# Fitting a nanobody to the helical face of an Hpt domain

A helical surface that mixes charged side chains, small hydroxyl groups and hydrophobic patches poses a chemical problem: a binder must cover the nonpolar parts without leaving buried polar groups unpaired. The target here is an Hpt domain from Lachnospiraceae, and the binder is a 126-residue nanobody. All structures are models, and every effect on binding is a prediction drawn from them, not a measurement.

Target sequence: MRKFLLKFLDDKSYADLERTLSEGDYKEAFRAAHTLKGVCQNLSLISIYQVSSQLTEELRNEDTAVPGNPNISDYMSKVTAEYHKTIEAIQELE

Starting nanobody: QVQLVESGGGLVQAGDSLRLSCAASGRTSSIFNVAWFRQAPGKEREFVAAISWLGSITYYADSVRGRFTISKDNAKNTVNLRMNSLKSEDTAIYYCAAQTLGGGFNAYEPGNYDYWGQGTQVTVSS

Numbering is sequential along each chain, not by an antibody scheme. At the start, the nanobody's Phe32 and Asn33 in CDR1 meet target Glu18, Met76 and Ser22. In CDR2, Leu54, Ile57 and Tyr59 reach from target Tyr14 and His84 across to Glu23. In CDR3, Phe105 lies against target Leu21, Ile72, Ser73 and Met76, flanked by Leu101, Gly103 and Ala107.

Each variant is built on, and compared with, the best design so far, called the parent.

## 1. Y59E+Y108H

Predicted affinity after Y59E+Y108H stands far below the parent's. Binder Tyr59 packs against target Arg19, Ser22 and Glu23 and hydrogen-bonds to Ser22, while Tyr108 only grazes the last two. Glutamate removes a ring and may repel Glu23, but the variant has no reliable docked model in which to check this.

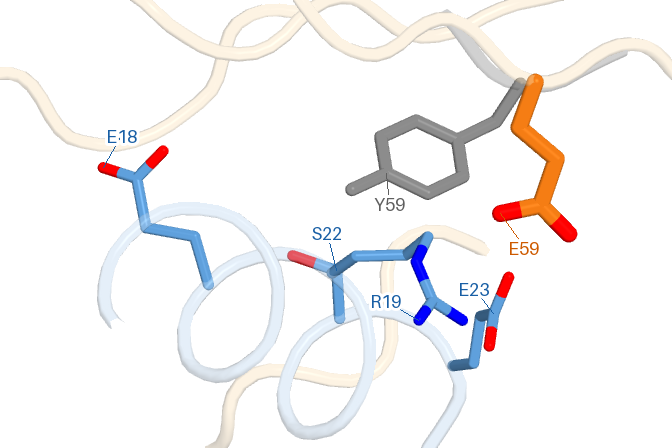
Y59E on the parent's pose near Arg19, Ser22 and Glu23, with the old side chain gray, the new one orange and target residues blue. In every panel, a dashed line is a polar contact in that particular model; the description keeps to bonds found in a majority of the models.

## 2. F32S+G102V

Should F32S+G102V be made, recognition of the target is expected to deteriorate sharply, leaving no dependable pose. Serine probably cannot cover target Glu18 and Met76 as Phe32 does. Valine also restricts CDR3 where Gly102 brushes target Ser73, so either change could be responsible.

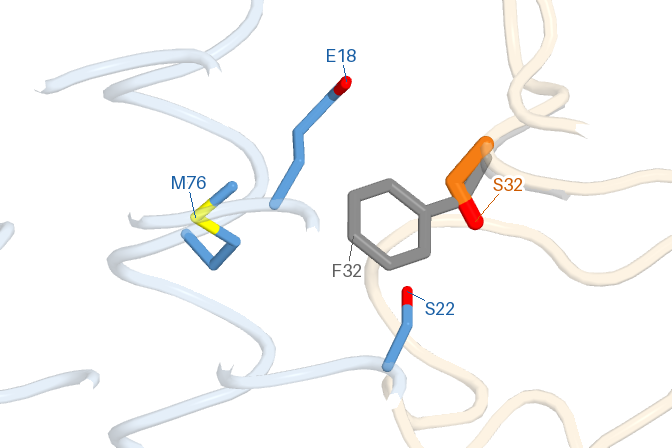
F32S on the parent's pose, with target Glu18, Ser22 and Met76.

## 3. Y59R+L101S+Y108F

With Y59R+L101S+Y108F, the nanobody is predicted to bind more loosely. Tyr59 loses its ring, the peripheral Tyr108 its hydroxyl, and Leu101 the bulk that rests on target Ser77 and Thr80. The variant's placement is uncertain, so the costs cannot be separated.

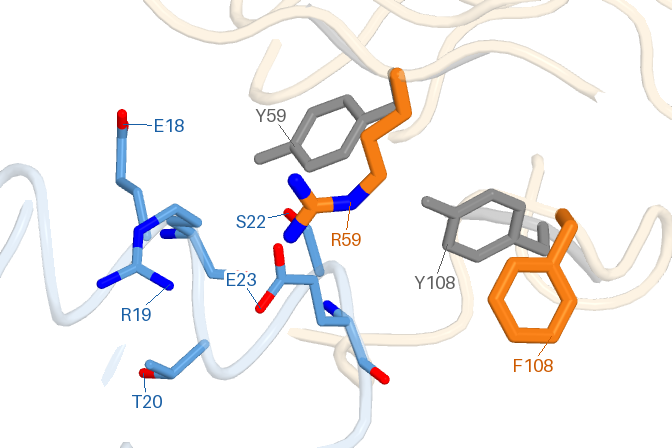
Y59R and Y108F on the parent's pose, near target Arg19, Ser22 and Glu23.

## 4. F32V+L54A

Modelled affinity after F32V+L54A falls far below the parent's, and no convincing complex emerges. Both positions stay hydrophobic but shrink. Valine may fall short of target Met76, and alanine of Tyr14 and His84, which Leu54 touches.

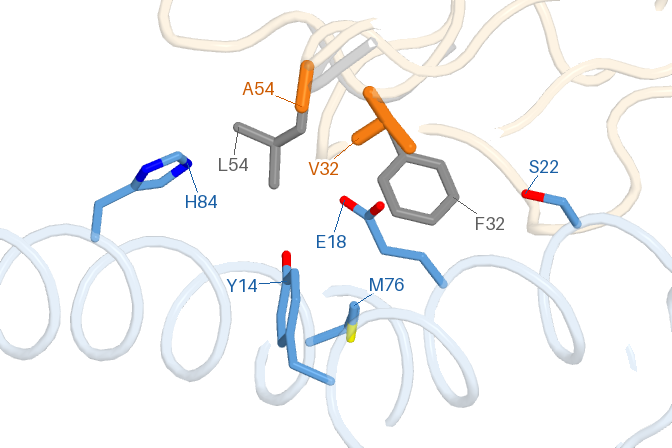
F32V and L54A on the parent's pose, with target Tyr14, Glu18, Met76 and His84.

## 5. Y59T+G103D+N106S

Making Y59T+G103D+N106S is predicted to weaken recognition greatly. Threonine keeps a hydroxyl but lacks Tyr59's reach. Aspartate may distort the loop where Gly103's backbone bonds to target Ser73, and serine shortens Asn106 beside target Leu21 through Gly24. Without a trustworthy pose, all three remain suspects.

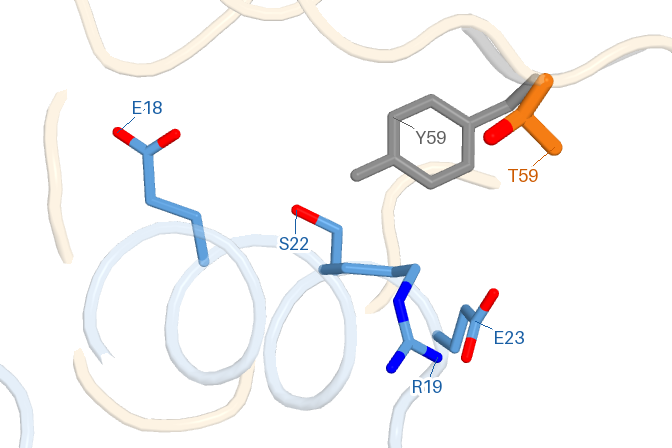
Y59T on the parent's pose, near target Arg19, Ser22 and Glu23.

## 6. N33R+L101Q

The N33R+L101Q nanobody binds much more loosely in the prediction and finds no settled position. Arginine may be too long to reproduce Asn33's hydrogen bond to target Ser22, while glutamine makes Leu101's contact with Ser77 and Thr80 polar.

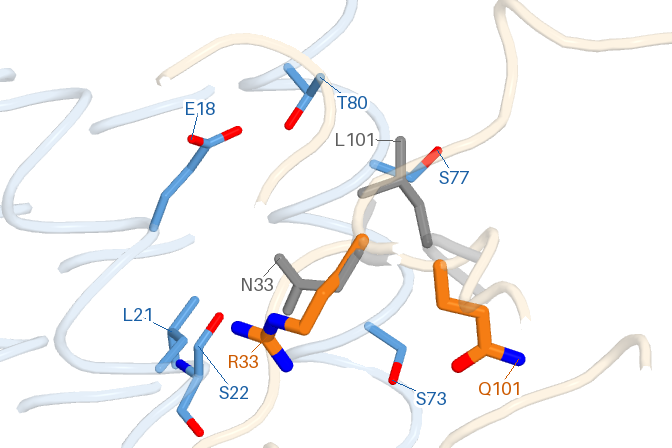
N33R and L101Q on the parent's pose, with target Ser22, Ser77 and Thr80.

## 7. N33E+L54R+Y59I

Computed affinity after N33E+L54R+Y59I lies far below the parent's, with no credible pose. Both side chains that hydrogen-bond to target Ser22 are replaced, and isoleucine has no polar group to offer. Arginine also brings charge to Leu54's place against target Tyr14 and His84.

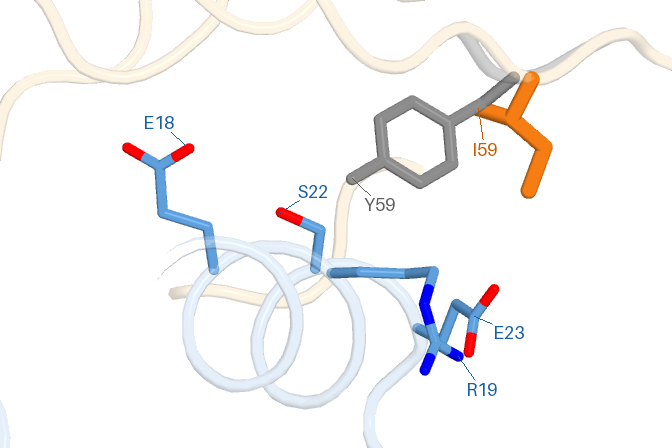
Y59I on the parent's pose, near target Arg19, Ser22 and Glu23.

## 8. S52G

Should S52G be made, predicted recognition continues about unaltered. Binder Ser52 skims target Glu18, whereas Gly52 lies near target Asn42 in a different pose. The tie therefore does not show that the original interface tolerates glycine. The parent stays.

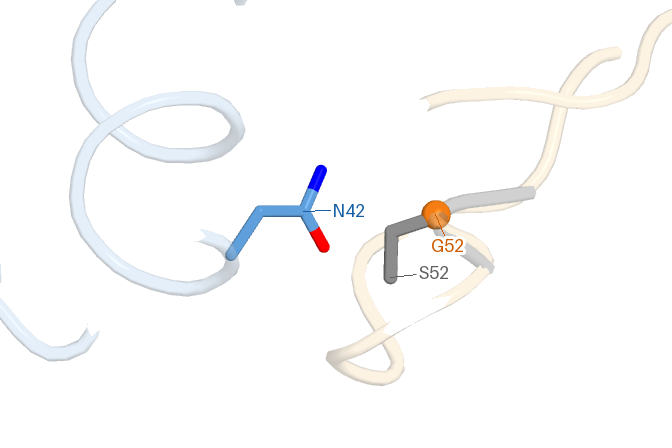
S52G near target Asn42, with the parent laid onto the variant's pose.

## 9. L101F+A107Q+Y108L

With L101F+A107Q+Y108L, modelled binding is much looser and the docking unreliable. Binder Ala107 packs on target Ser22 and shares a backbone hydrogen bond with it, a close approach that glutamine might disturb. Phenylalanine could crowd target Ser77 and Thr80, and the loss of Tyr108's ring may contribute too.

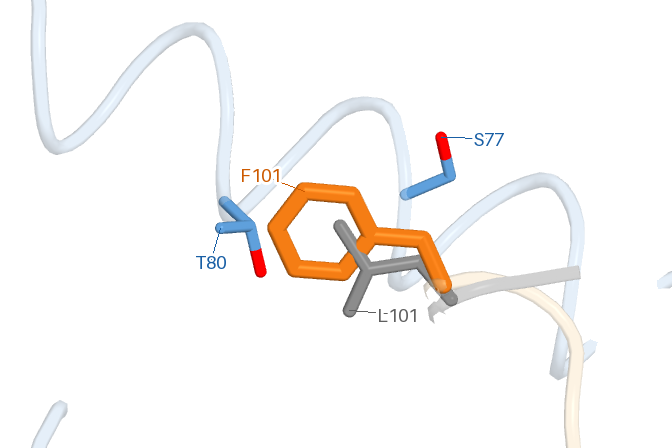
L101F on the parent's pose, with target Ser77 and Thr80.

## 10. Y59H

Predicted affinity after Y59H alone stands far below the parent's, and no firm pose remains. Histidine is aromatic and can hydrogen-bond, but it is shorter. Tyrosine's full shape probably matters for covering target Arg19 and Glu23 while bonding to Ser22, consistent with the losses in every other variant that replaces it.

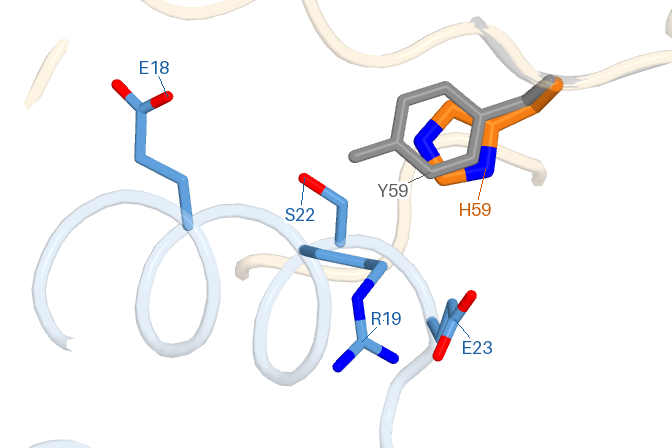
Y59H on the parent's pose, near target Arg19, Ser22 and Glu23.

## 11. L54Y+G102L

Introducing L54Y+G102L is expected to improve recognition. Binder Tyr54 keeps the packing on target His84 but not on Tyr14, Leu102 makes no persistent contact, and Leu101 leaves target Ser77. These contacts do not explain the gain. Both substitutions pass into the new parent.

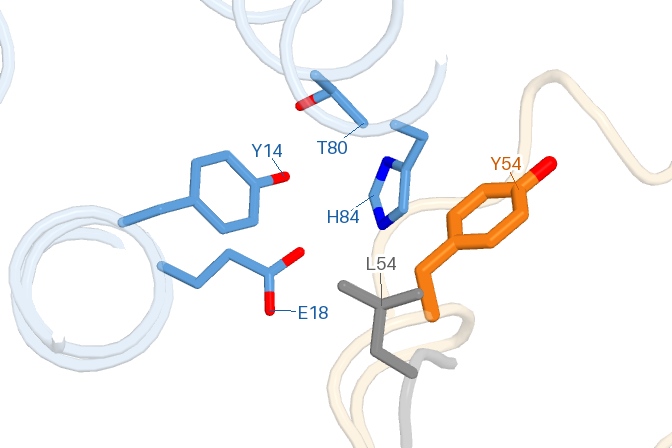
L54Y among target Tyr14, Glu18, Thr80 and His84.

## 12. L101G

The L101G nanobody is predicted to bind far more loosely, without a dependable pose. In this parent, Leu101 packs on target Met76 and its backbone bonds to Ser73. Glycine removes the side chain and frees the backbone, so both packing and loop shape may suffer.

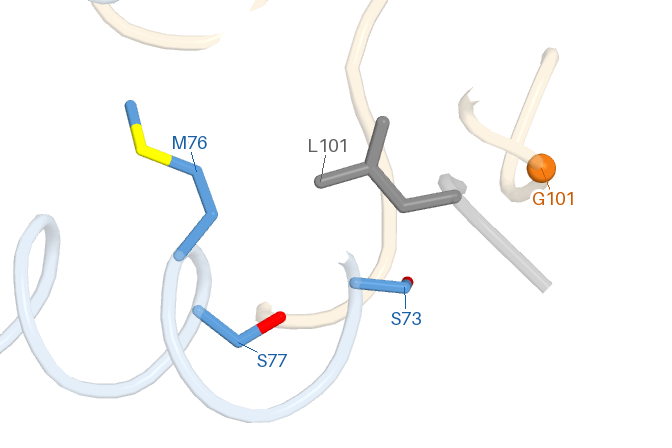
L101G beside target Ser73, Met76 and Ser77.

## 13. L102N

Modelled affinity after L102N rises above the parent's. Leu102 has no lasting partner, and Asn102 only brushes target Ser73. A polar amide may suit this apparently exposed position better, though the contacts say little. Asn102 is carried forward.

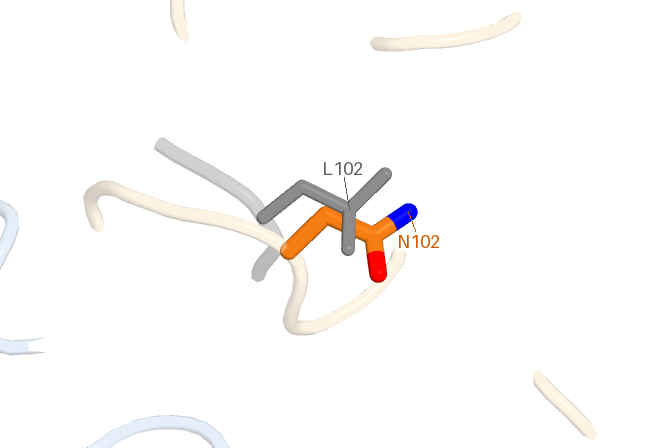
L102N, with no target residue close enough to draw.

## 14. Y54L+A107V

Should Y54L+A107V be made, recognition is expected to stay about the same. Binder Leu54 trades tyrosine's packing on target His84 for glancing contacts with Tyr14, Glu18 and Thr80. Val107 keeps alanine's packing and backbone bond with target Ser22. Neither is adopted here.

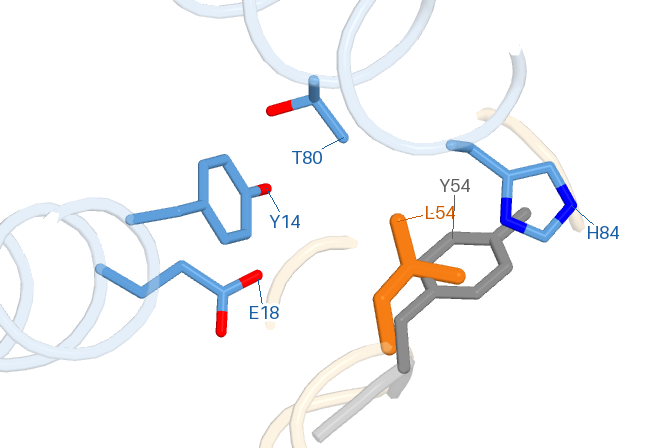
Y54L among target Tyr14, Glu18, Thr80 and His84.

## 15. N106I

With N106I, predicted binding is much looser and no reliable complex forms. Asn106 only skirts target Leu21, Ser22, Glu23 and Gly24, so its contacts hardly account for the loss. It may help shape CDR3 in a way that a branched hydrophobic residue cannot.

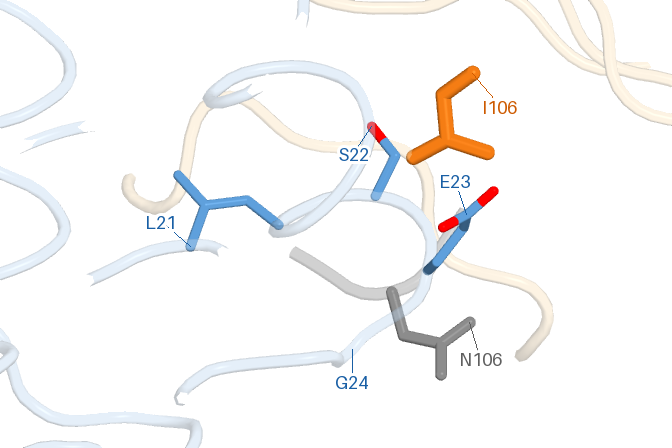
N106I on the parent's pose, beside target Leu21 through Gly24.

## 16. Y54R+L101G+Y108L

Computed affinity after Y54R+L101G+Y108L drops far below the parent's, and the pose is unresolved. Glycine strips away Leu101, now resting on target Met76 and Ser77, which may suffice given variant 12. That obscures any effect of arginine beside target His84 or leucine near Ser22.

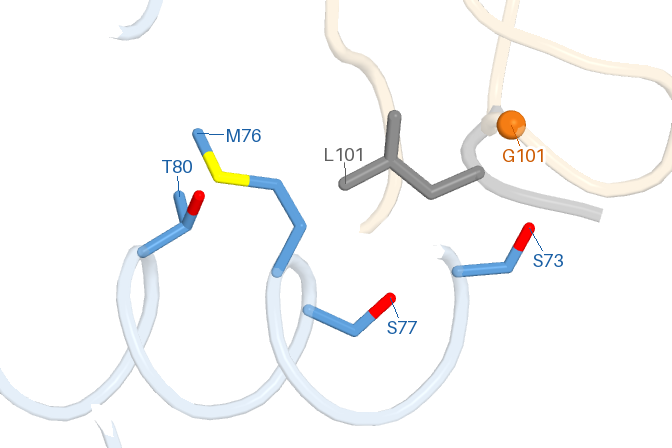
L101G on the parent's pose, with target Ser73, Met76, Ser77 and Thr80.

## 17. Y54L+G55K+A107V

Making Y54L+G55K+A107V is predicted to improve recognition greatly. Gly55 has no stable contact, but Lys55 packs along target Tyr14, Ala15 and Glu18 and hydrogen-bonds to Tyr83. Binder Leu54 now meets Tyr14 and Tyr83 as well as His84, Ser52 gains a hydrogen bond to Glu18, and Val107 keeps the contacts with Ser22.

Variant 14 differs only in lacking G55K, so the lysine earns the credit in this background. Its long chain probably covers unused surface, and its positive charge may suit nearby Glu18. All three substitutions enter the parent.

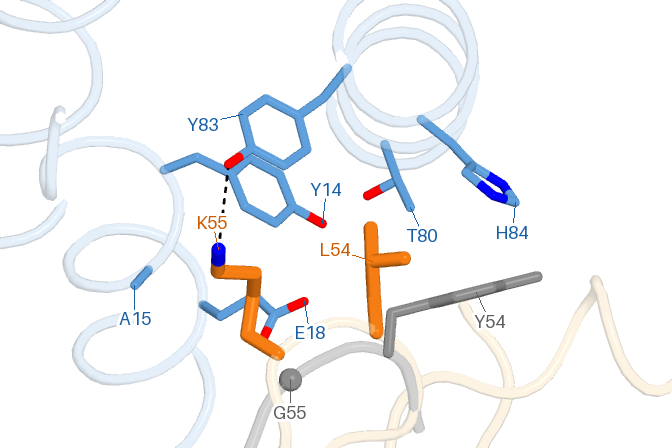
Y54L and G55K with target Tyr14, Ala15, Glu18, Tyr83 and His84.

## 18. G104P+D114A

The G104P+D114A nanobody binds more tightly in the prediction. Neither original residue holds a target contact; Pro104 just reaches target Pro67, and Ala114 makes no steady contact. The backbone bond to target Ser73 shifts from Gly103 to Asn102, and Leu101 leaves Met76. Proline may stiffen CDR3 usefully, but its effect cannot be separated from the removal of Asp114's charge. Both are kept.

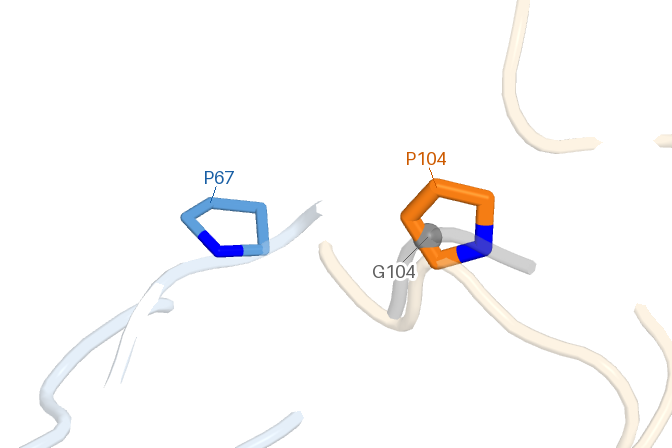
G104P beside target Pro67.

## 19. F32M+L54I+L101I

Predicted affinity after F32M+L54I+L101I stands far below the parent's. Met32 keeps target Glu18 but loses Met76. Ile54 gives up packing on Tyr14, Tyr83 and His84 for light touches on Tyr14, Glu18 and Thr80, and Ile101 keeps Ser77 but loses Thr80. Binder Tyr59 also loses its bond to Ser22. All three substitutions preserve hydrophobicity, so shape is the likely problem.

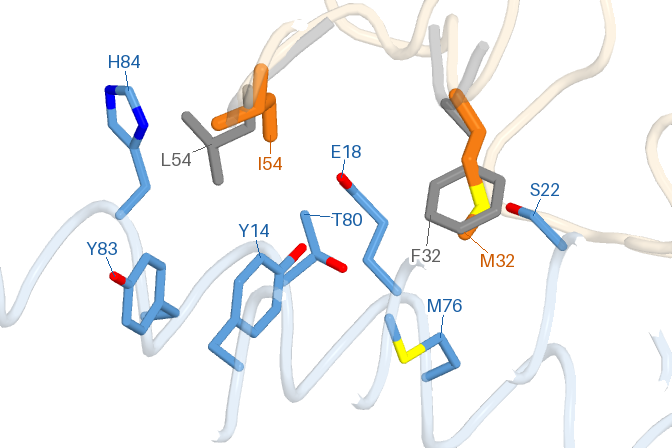
F32M and L54I with target Tyr14, Glu18, Met76, Tyr83 and His84.

## What this target wants from a binder

The best design is variant 18, which differs from the start by G55K+G102N+G104P+A107V+D114A. Its interface is confidently modelled, and its predicted binding is far stronger.

Final nanobody: QVQLVESGGGLVQAGDSLRLSCAASGRTSSIFNVAWFRQAPGKEREFVAAISWLKSITYYADSVRGRFTISKDNAKNTVNLRMNSLKSEDTAIYYCAAQTLNGPFNVYEPGNYAYWGQGTQVTVSS

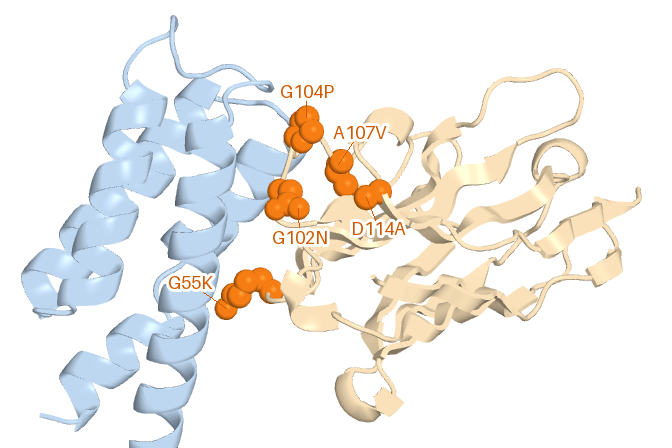
The final complex, with the target pale blue, the nanobody pale orange and side chains that differ from the start as orange spheres.

The predictions favor surrounding target Ser22 with hydrogen bonds from binder Asn33, Tyr59 and the backbone of a compact residue at 107, alanine or valine. They favor aromatic cover of target Met76 by Phe32 and Phe105, although Phe32 is never changed alone and Phe105 is never changed at all. In CDR2, the clearest gain comes from Lys55 reaching target Tyr83, with Leu54 packed alongside and Ser52 bonded to Glu18. In CDR3, the models favor Leu101 against target Ser77 and Thr80, asparagine at 102 and 106, and Pro104 together with Ala114.

The clearest changes to avoid are histidine at 59, glycine at 101 and isoleucine at 106, each predicted to be very costly on its own. Shrinking or reshaping several hydrophobic contacts at once also fares badly. Overall, the predictions favor keeping these fitted side chains and adding contact from an unused position beside them.